Biochemist: The target is an RNA polymerase sigma-70 region 2 domain-containing protein from Flavobacterium.

Target sequence: MYFFSENNEQFVKSFSGLSEILVKLKKGDASAYKILFDQYYDILCVYSVRYCDSYDMAQDIVQDIFVDFWNEKRYLKIEDSLGAYLHRAVRNNSVVEM

Starting nanobody, numbered sequentially along the chain: QVQLQESGGGLVQAGGSLRLSCVASGRNISDDLMVWFRQAPGKERKFVAAIDGSETLYAESVKGRFTISRDNAKNTVHLQMNSLKPEDTAVYYCHSWDDELGQWYWGKGTQVTVSS

The predicted pose of the binder on its target:
């Protein structure tokens, strides 16, 4: 996603969109994985806390989701929405019985 | 169409206070997870604070200094920032997630500059 700030020229660009990232991941572009992590890790941690009530645990859960996502090439089987995939992965792994 | 608009940023001396507002349109945010992020120049965007119903969560670096709150009558989320430090200098962004549409919403951001 592209931002333009009326009051600050230094914020011309902010986010890569999830659909753009997914396309690049399916092409084997490892830099897209880094972009996904850098831009979305913290957000996914906040979503995980919604279910597990522990920010420390959320960080571990989300780190494991990213490692699995890359190692198992999960992006190859995503046909609809990377955002929906990531949200489901976070929810499913955050509500696992402790 | 959902839009988030931040306001309340500015220049303030260290030790000072600012109150940020994020007004939402196109969606009622009273039951949403609402999040503040910030991005310092040349740095990654970082979590600041979140509110989900009555529950709140804060980054360790701002805990005890910042307070997130919600005014549902005005469809607005606030970030009260006290005891500001130069390292709080950043563009502050409001964020929400729409589960129904699978979409991420970000505001334009508001600049906070804390001088020593």
């Amino acid at each position: 996603m592209y931002f333009f700030s009326e009051n600050n020229e230094q914020f011309v660009k902010s986010f890569s969109g999830l659909s753009e990232i997914l396309v690049k991941l399916k092409k084997g572009d490892a830099s897209a994985y880094k972009i996904l992590f850098d831009q979305y890790y913290d957000i996914l941690c906040v979503y995980s806390v919604r279910y597990c009530d522990s920010y420390d645990m959320a960080q571990d859960i989300v780190q494991d989701i990213f490692v699995d996502f890359w190692n198992e090439k999960r992006y190859l089987k995503i046909e609809d929405s990377l955002g929906a995939y990531l949200h489901r992965a976070v929810r499913n792994n955050s509500v696992v019985e402790m | 169409q959902v839009q988030l608009q931040e306001s309340g940023g500015g220049l303030v001396q260290a030790g000072g206070s600012l109150r940020l507002s994020c007004v939402a349109s196109g969606r009622n945010i009273s039951d949403d997870l609402m999040v503040w992020f910030r991005q310092a120049p040349g740095k990654e965007r970082k979590f600041v604070a979140a509110i989900d119903g009555s529950e709140t969560l804060y980054a360790e670096s701002v805990k005890g200094r910042f307070t997130i709150s919600r005014d549902n009558a005005k469809n607005t989320v606030h970030l009260q920032m006290n005891s500001l430090k130069p390292e709080d200098t950043a563009v502050y962004y409001c964020h929400s997630w729409d589960d129904e549409l699978g979409q991420w919403y970000w505001g334009k951001g508001t600049q906070v500059t804390v001088s020593s």

Structural biologist: All structures and effects on binding here are computed, reflecting how a structure prediction model judges the interface rather than any measurement.

Biochemist: What does V35A+L57R+W104K do to the nanobody?

Structural biologist: It makes a far poorer predicted binder, so the starting design stays as the parent. There, binder W104 in CDR3 lies against target L18, Y40, I43 and L44, binder L57 meets target V49, and binder V35 grazes target V46. The variant cannot be placed reliably. Putting charges against hydrophobic surfaces is a plausible cause, but no single change can be blamed.

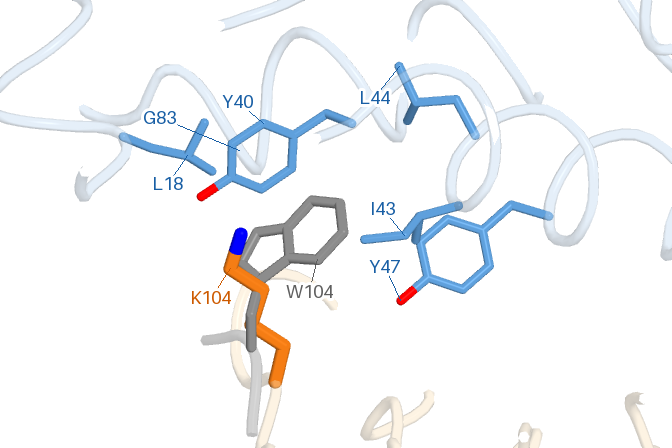
W104K laid onto the parent's pose near target L18, Y40, I43 and L44, with the old side chain gray, the new one orange and target residues blue. Each close-up shows one of several predicted models, with close polar atoms joined by dashes; the text goes by what most predictions agree on, which may be fewer bonds.

Biochemist: And W104Y alone?

Structural biologist: That is a far better predicted binder and becomes the parent. Tyrosine keeps the contacts with target L18, Y40 and I43, gives up L44 and hydrogen bonds to H87, suggesting that a ring with a polar tip suits this patch. The pose also shifts, seating binder V35 against target V46 and forming salt bridges from binder E44 and K46 to target K13 and D42, respectively.

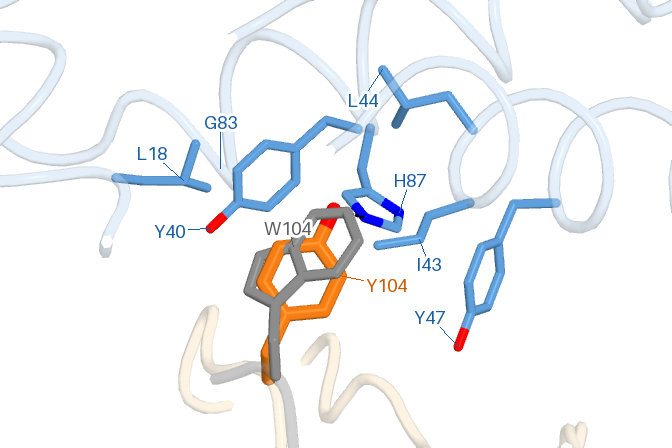
W104Y among target L18, Y40, I43, L44 and H87.

Biochemist: What about D52E+E55R, in CDR2?

Structural biologist: The pair gives a better predicted binder and is carried forward. Binder E55 sits near target D53, a like charge, whereas arginine forms a salt bridge with it and hydrogen bonds to the backbone of target V49 and R50. Binder position 52 keeps its bridge to target R50 with less packing, and binder K46 loses its bridge. Turning repulsion into attraction probably helps, though the changes are not tested separately.

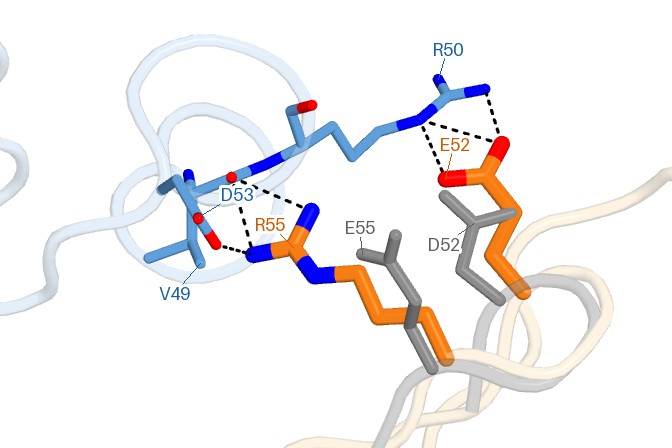
D52E+E55R beside target V49, R50 and D53.

Biochemist: How does Y104M fare?

Structural biologist: It is a much poorer predicted binder, and the parent stands. Methionine still reaches target L18 and Y40 but loses I43 and the hydrogen bond to H87. As the pose shifts, binder H95 also loses its hydrogen bond to target Y47. CDR2 gains packing against target R50 and Y55, apparently too little to compensate.

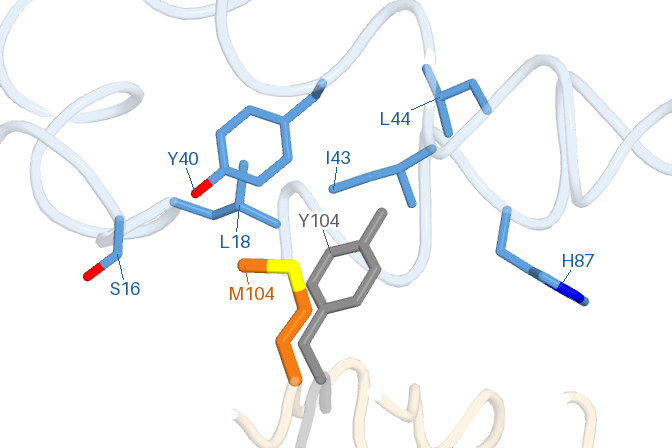
Y104M with target L18, Y40, I43 and H87.

Biochemist: What happens with H95E?

Structural biologist: This too is a far poorer predicted binder. In the parent, binder H95 both rests against target Y47 and hydrogen bonds to it. Glutamate bonds to target Y40 instead, with the nanobody in a different pose. The histidine may therefore help set the orientation, in a way that a flexible, negatively charged side chain does not.

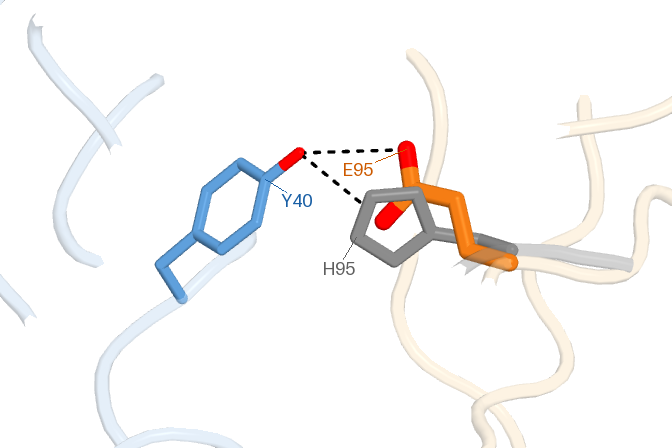
H95E near target Y40, with the parent laid onto the variant's pose.

Biochemist: And R55Y+Y104W?

Structural biologist: Together they make a much poorer predicted binder. Tyrosine at binder position 55 only brushes target V49 and D53, losing arginine's salt bridge and backbone hydrogen bonds. Tryptophan reaches target L44 and G83 but gives up H87, and in the shifted pose binder H95 leaves target Y47. Both sites lose polar contacts, so either could be responsible.

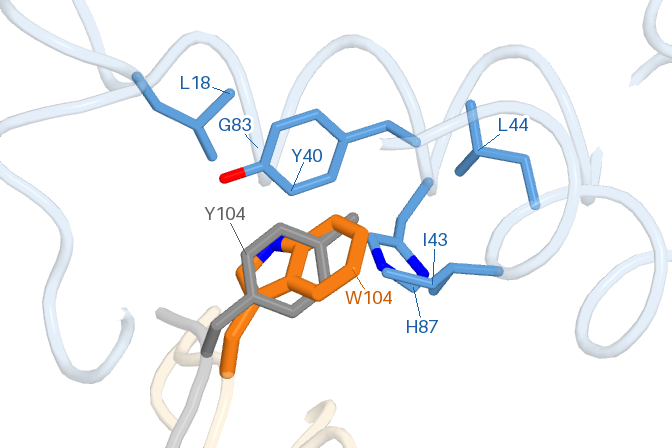
Y104W among target L18, Y40, I43, L44, G83 and H87.

Biochemist: What comes of L33A+S96R?

Structural biologist: A far poorer predicted binder. Binder L33 in CDR1 spans target Y47 and R50, while the shorter alanine reaches only Y47. Binder position 96 hardly meets target Y47 as either serine or arginine. The pose shifts, adding some packing elsewhere but again separating binder H95 from target Y47. The cause could be the lost leucine bulk, the added arginine or both.

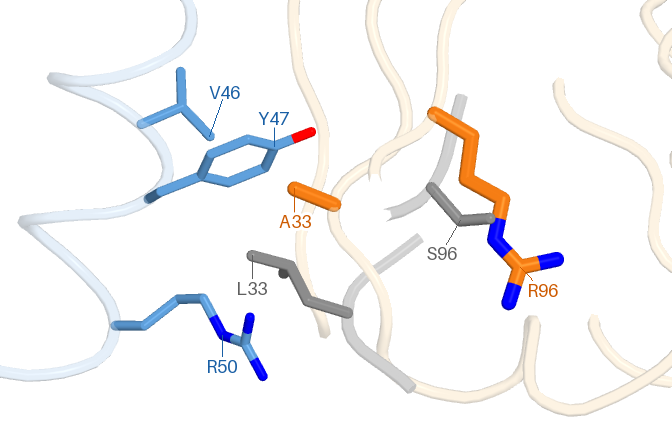
L33A+S96R beside target V46, Y47 and R50.

Biochemist: What does Y104F do?

Structural biologist: It yields a much poorer predicted binder, although only a hydroxyl is removed. Phenylalanine keeps target L18 and Y40 and picks up Y47, but loses I43 and H87. The pose shifts, and binder W97 now hydrogen bonds to target H87 while losing its backbone bond to target Y47 and its contact with target A84. This suggests the hydroxyl helps position CDR3 in this parent.

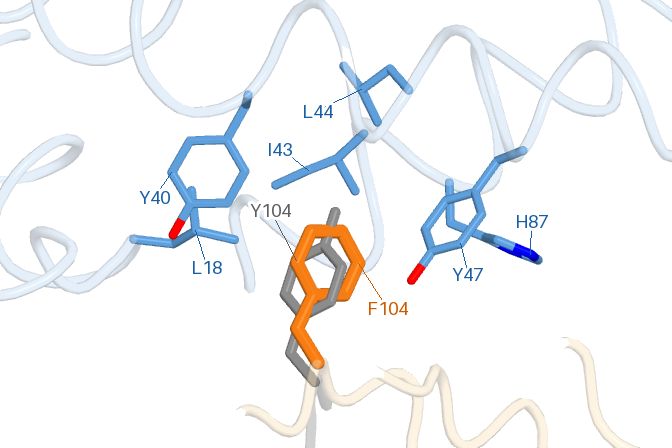
Y104F with target L18, Y40, I43, Y47 and H87.

Biochemist: And Y104T?

Structural biologist: The variant is a far poorer predicted binder, so the parent keeps tyrosine. Threonine makes no consistent contact, probably being too short to reach target L18, Y40, I43 and H87. In the shifted pose, binder D99 gains a salt bridge to target R50, but binder H95 and W97 lose interactions with target Y47.

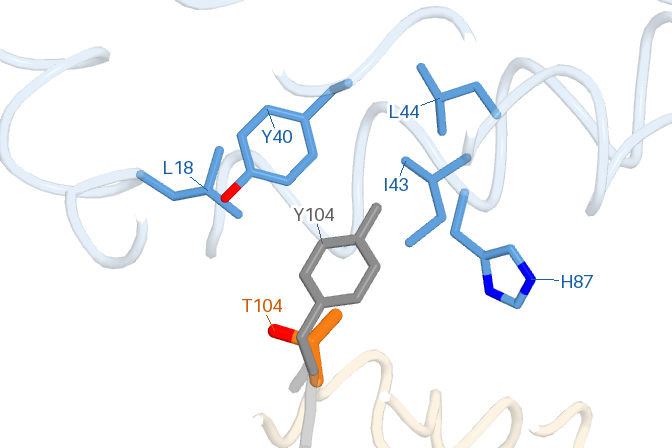
Y104T near target L18, Y40, I43 and H87.

Biochemist: How about D32G+G102E+Y104M?

Structural biologist: This is a better predicted binder and the new parent. Binder G102 offers a backbone hydrogen bond to target S81, whereas glutamate lies against target A84 and forms a salt bridge with target R88. Binder M104 touches target L18, Y40 and Y47, giving up I43 and H87. Binder position 32 has no stable contact before or after. Elsewhere, binder W97 hydrogen bonds to target H87, and binder D99 pairs with target R50. Since Y104M alone is strongly unfavorable, one or both accompanying changes must make the difference, plausibly through the new charge pairs.

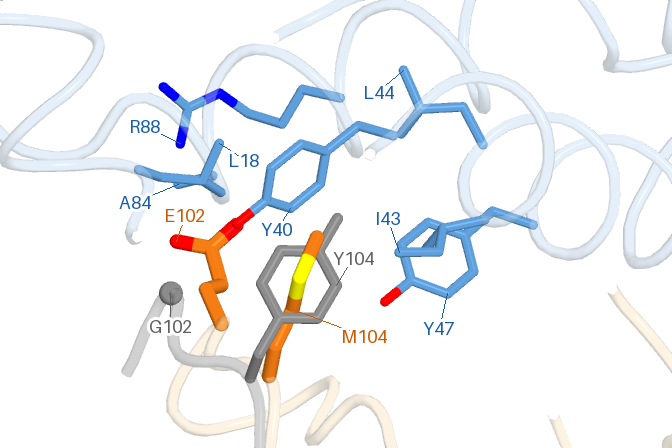
G102E+Y104M with target L18, Y40, Y47, A84 and R88.

Biochemist: What does M104F do in this parent?

Structural biologist: It makes a far poorer predicted binder. The ring keeps target L18 and Y47 and adds I43 and G83, but loses Y40. Binder L33 and H95 gain packing too, so the contacts do not readily explain the size of the drop.

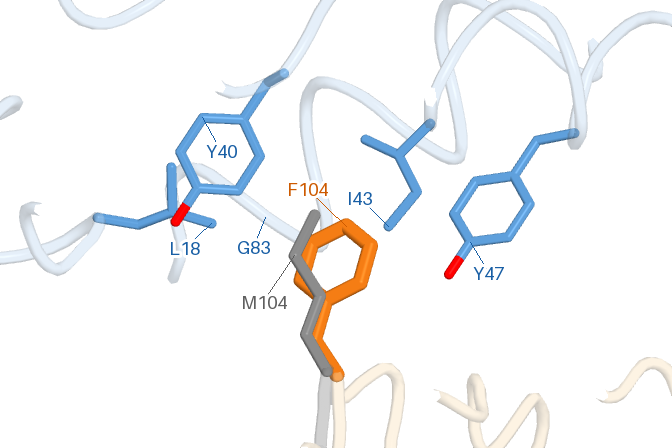
M104F among target L18, Y40, I43, Y47 and G83.

Biochemist: And R55S+M104Y?

Structural biologist: That combination is a poorer predicted binder. Tyrosine recovers target I43 and the hydrogen bond to target H87, but serine loses the salt bridge to target D53 and finds no lasting partner. The missing bridge may outweigh whatever tyrosine offers, though tyrosine is not tested alone in this parent.

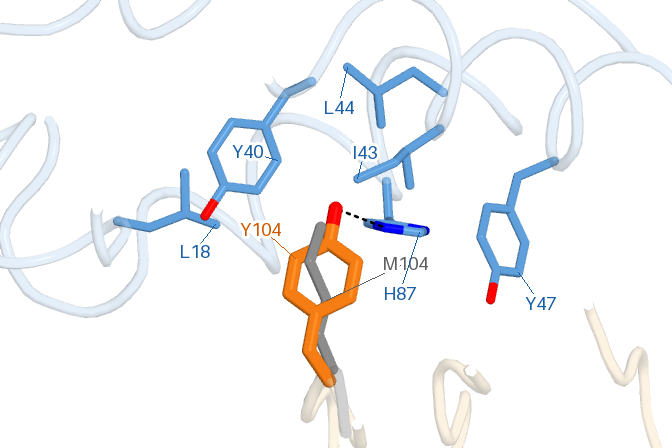
M104Y with target L18, Y40, I43, Y47 and H87.

Biochemist: What is the effect of E52H?

Structural biologist: The result is a much poorer predicted binder. Binder E52 forms a salt bridge with target R50, while histidine, usually uncharged, only skims that arginine. With no other contacts changing, this points fairly directly to the value of a negative charge here.

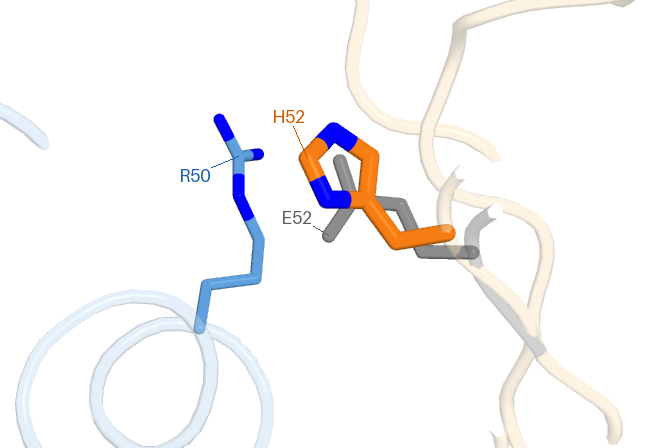
E52H beside target R50.

Biochemist: How does L33E+E102W turn out?

Structural biologist: It is a far poorer predicted binder, with no dependable pose to inspect. The variant puts a charge where binder L33 lies against target Y47 and R50, and a bulky neutral ring where binder E102 meets target A84 and pairs with target R88. Either could disrupt the interface.

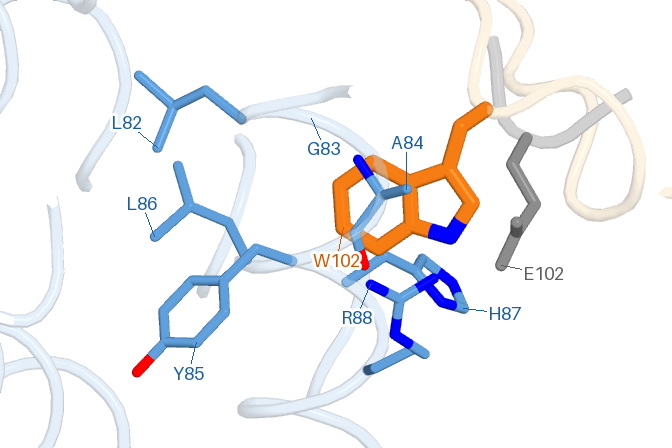
E102W laid onto the parent's pose near target A84, H87 and R88.

Biochemist: What about L33Y+R55L+E102Q?

Structural biologist: Those give a poorer predicted binder, docked differently. Binder Y33 leaves target R50 to lie against target I43, Y47 and H87, hydrogen bonding to the histidine. Binder L55 trades the bridge to target D53 for packing against target V46 and V49, and binder Q102 holds target R88 by a hydrogen bond instead of a salt bridge. The new contacts seem not to repay the lost charge pairs, though the altered pose clouds that reading.

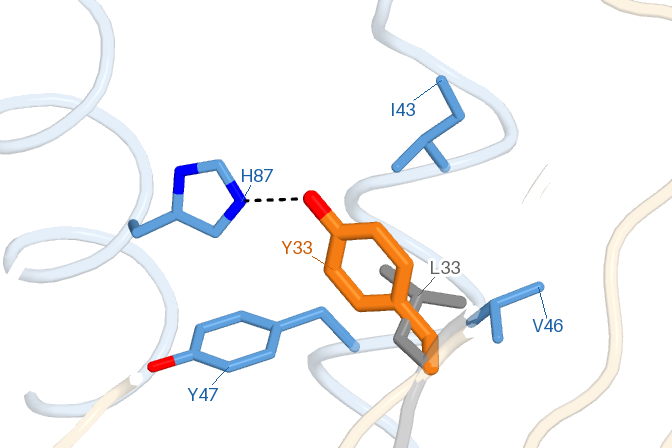
L33Y near target I43, V46, Y47 and H87, with the parent laid onto the variant's pose.

Biochemist: And R55K?

Structural biologist: It is about as good a predicted binder as the parent, which is retained. Lysine preserves the salt bridge to target D53, suggesting that positive charge matters more here than arginine's particular shape.

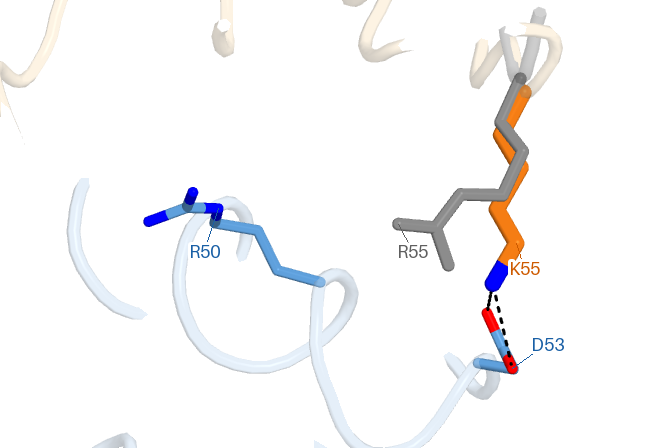
R55K beside target R50 and D53.

Biochemist: Which design is best overall?

Structural biologist: The one carrying D32G+D52E+E55R+G102E+W104M, a far better predicted binder than the start, with a confidently modelled interface.

Its sequence: QVQLQESGGGLVQAGGSLRLSCVASGRNISDGLMVWFRQAPGKERKFVAAIEGSRTLYAESVKGRFTISRDNAKNTVHLQMNSLKPEDTAVYYCHSWDDELEQMYWGKGTQVTVSS

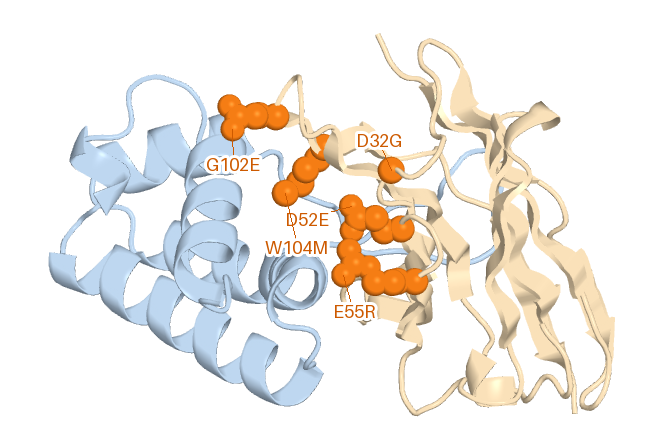
The whole final complex, with the target pale blue, the binder pale orange and side chains that differ from the start as orange spheres.

Biochemist: So what does this target want from a binder?

Structural biologist: The predictions favor a hydrophobic center surrounded by complementary charges. Binder L33, H95 and W97 gather around target Y47, while framework residues F37, F47 and W106 cover target F15, I43 and V46, although W97 and those framework positions are never varied. Around them, the favored binder has an acid at 52 for target R50, arginine or lysine at 55 for target D53, and probably glutamate at 102 for target R88.

Binder position 104 is best filled by a largely hydrophobic side chain reaching target L18 and Y40, and the choice depends on context. Tyrosine leads without D32G+G102E, while methionine serves well alongside them.

The predictions argue against phenylalanine, threonine or tryptophan at binder position 104, glutamate at 95, and giving up the salt bridges at 52, 55 or 102. Less certainly, they disfavor charges in place of hydrophobic contacts. Extra packing alone does not reliably make a better predicted binder.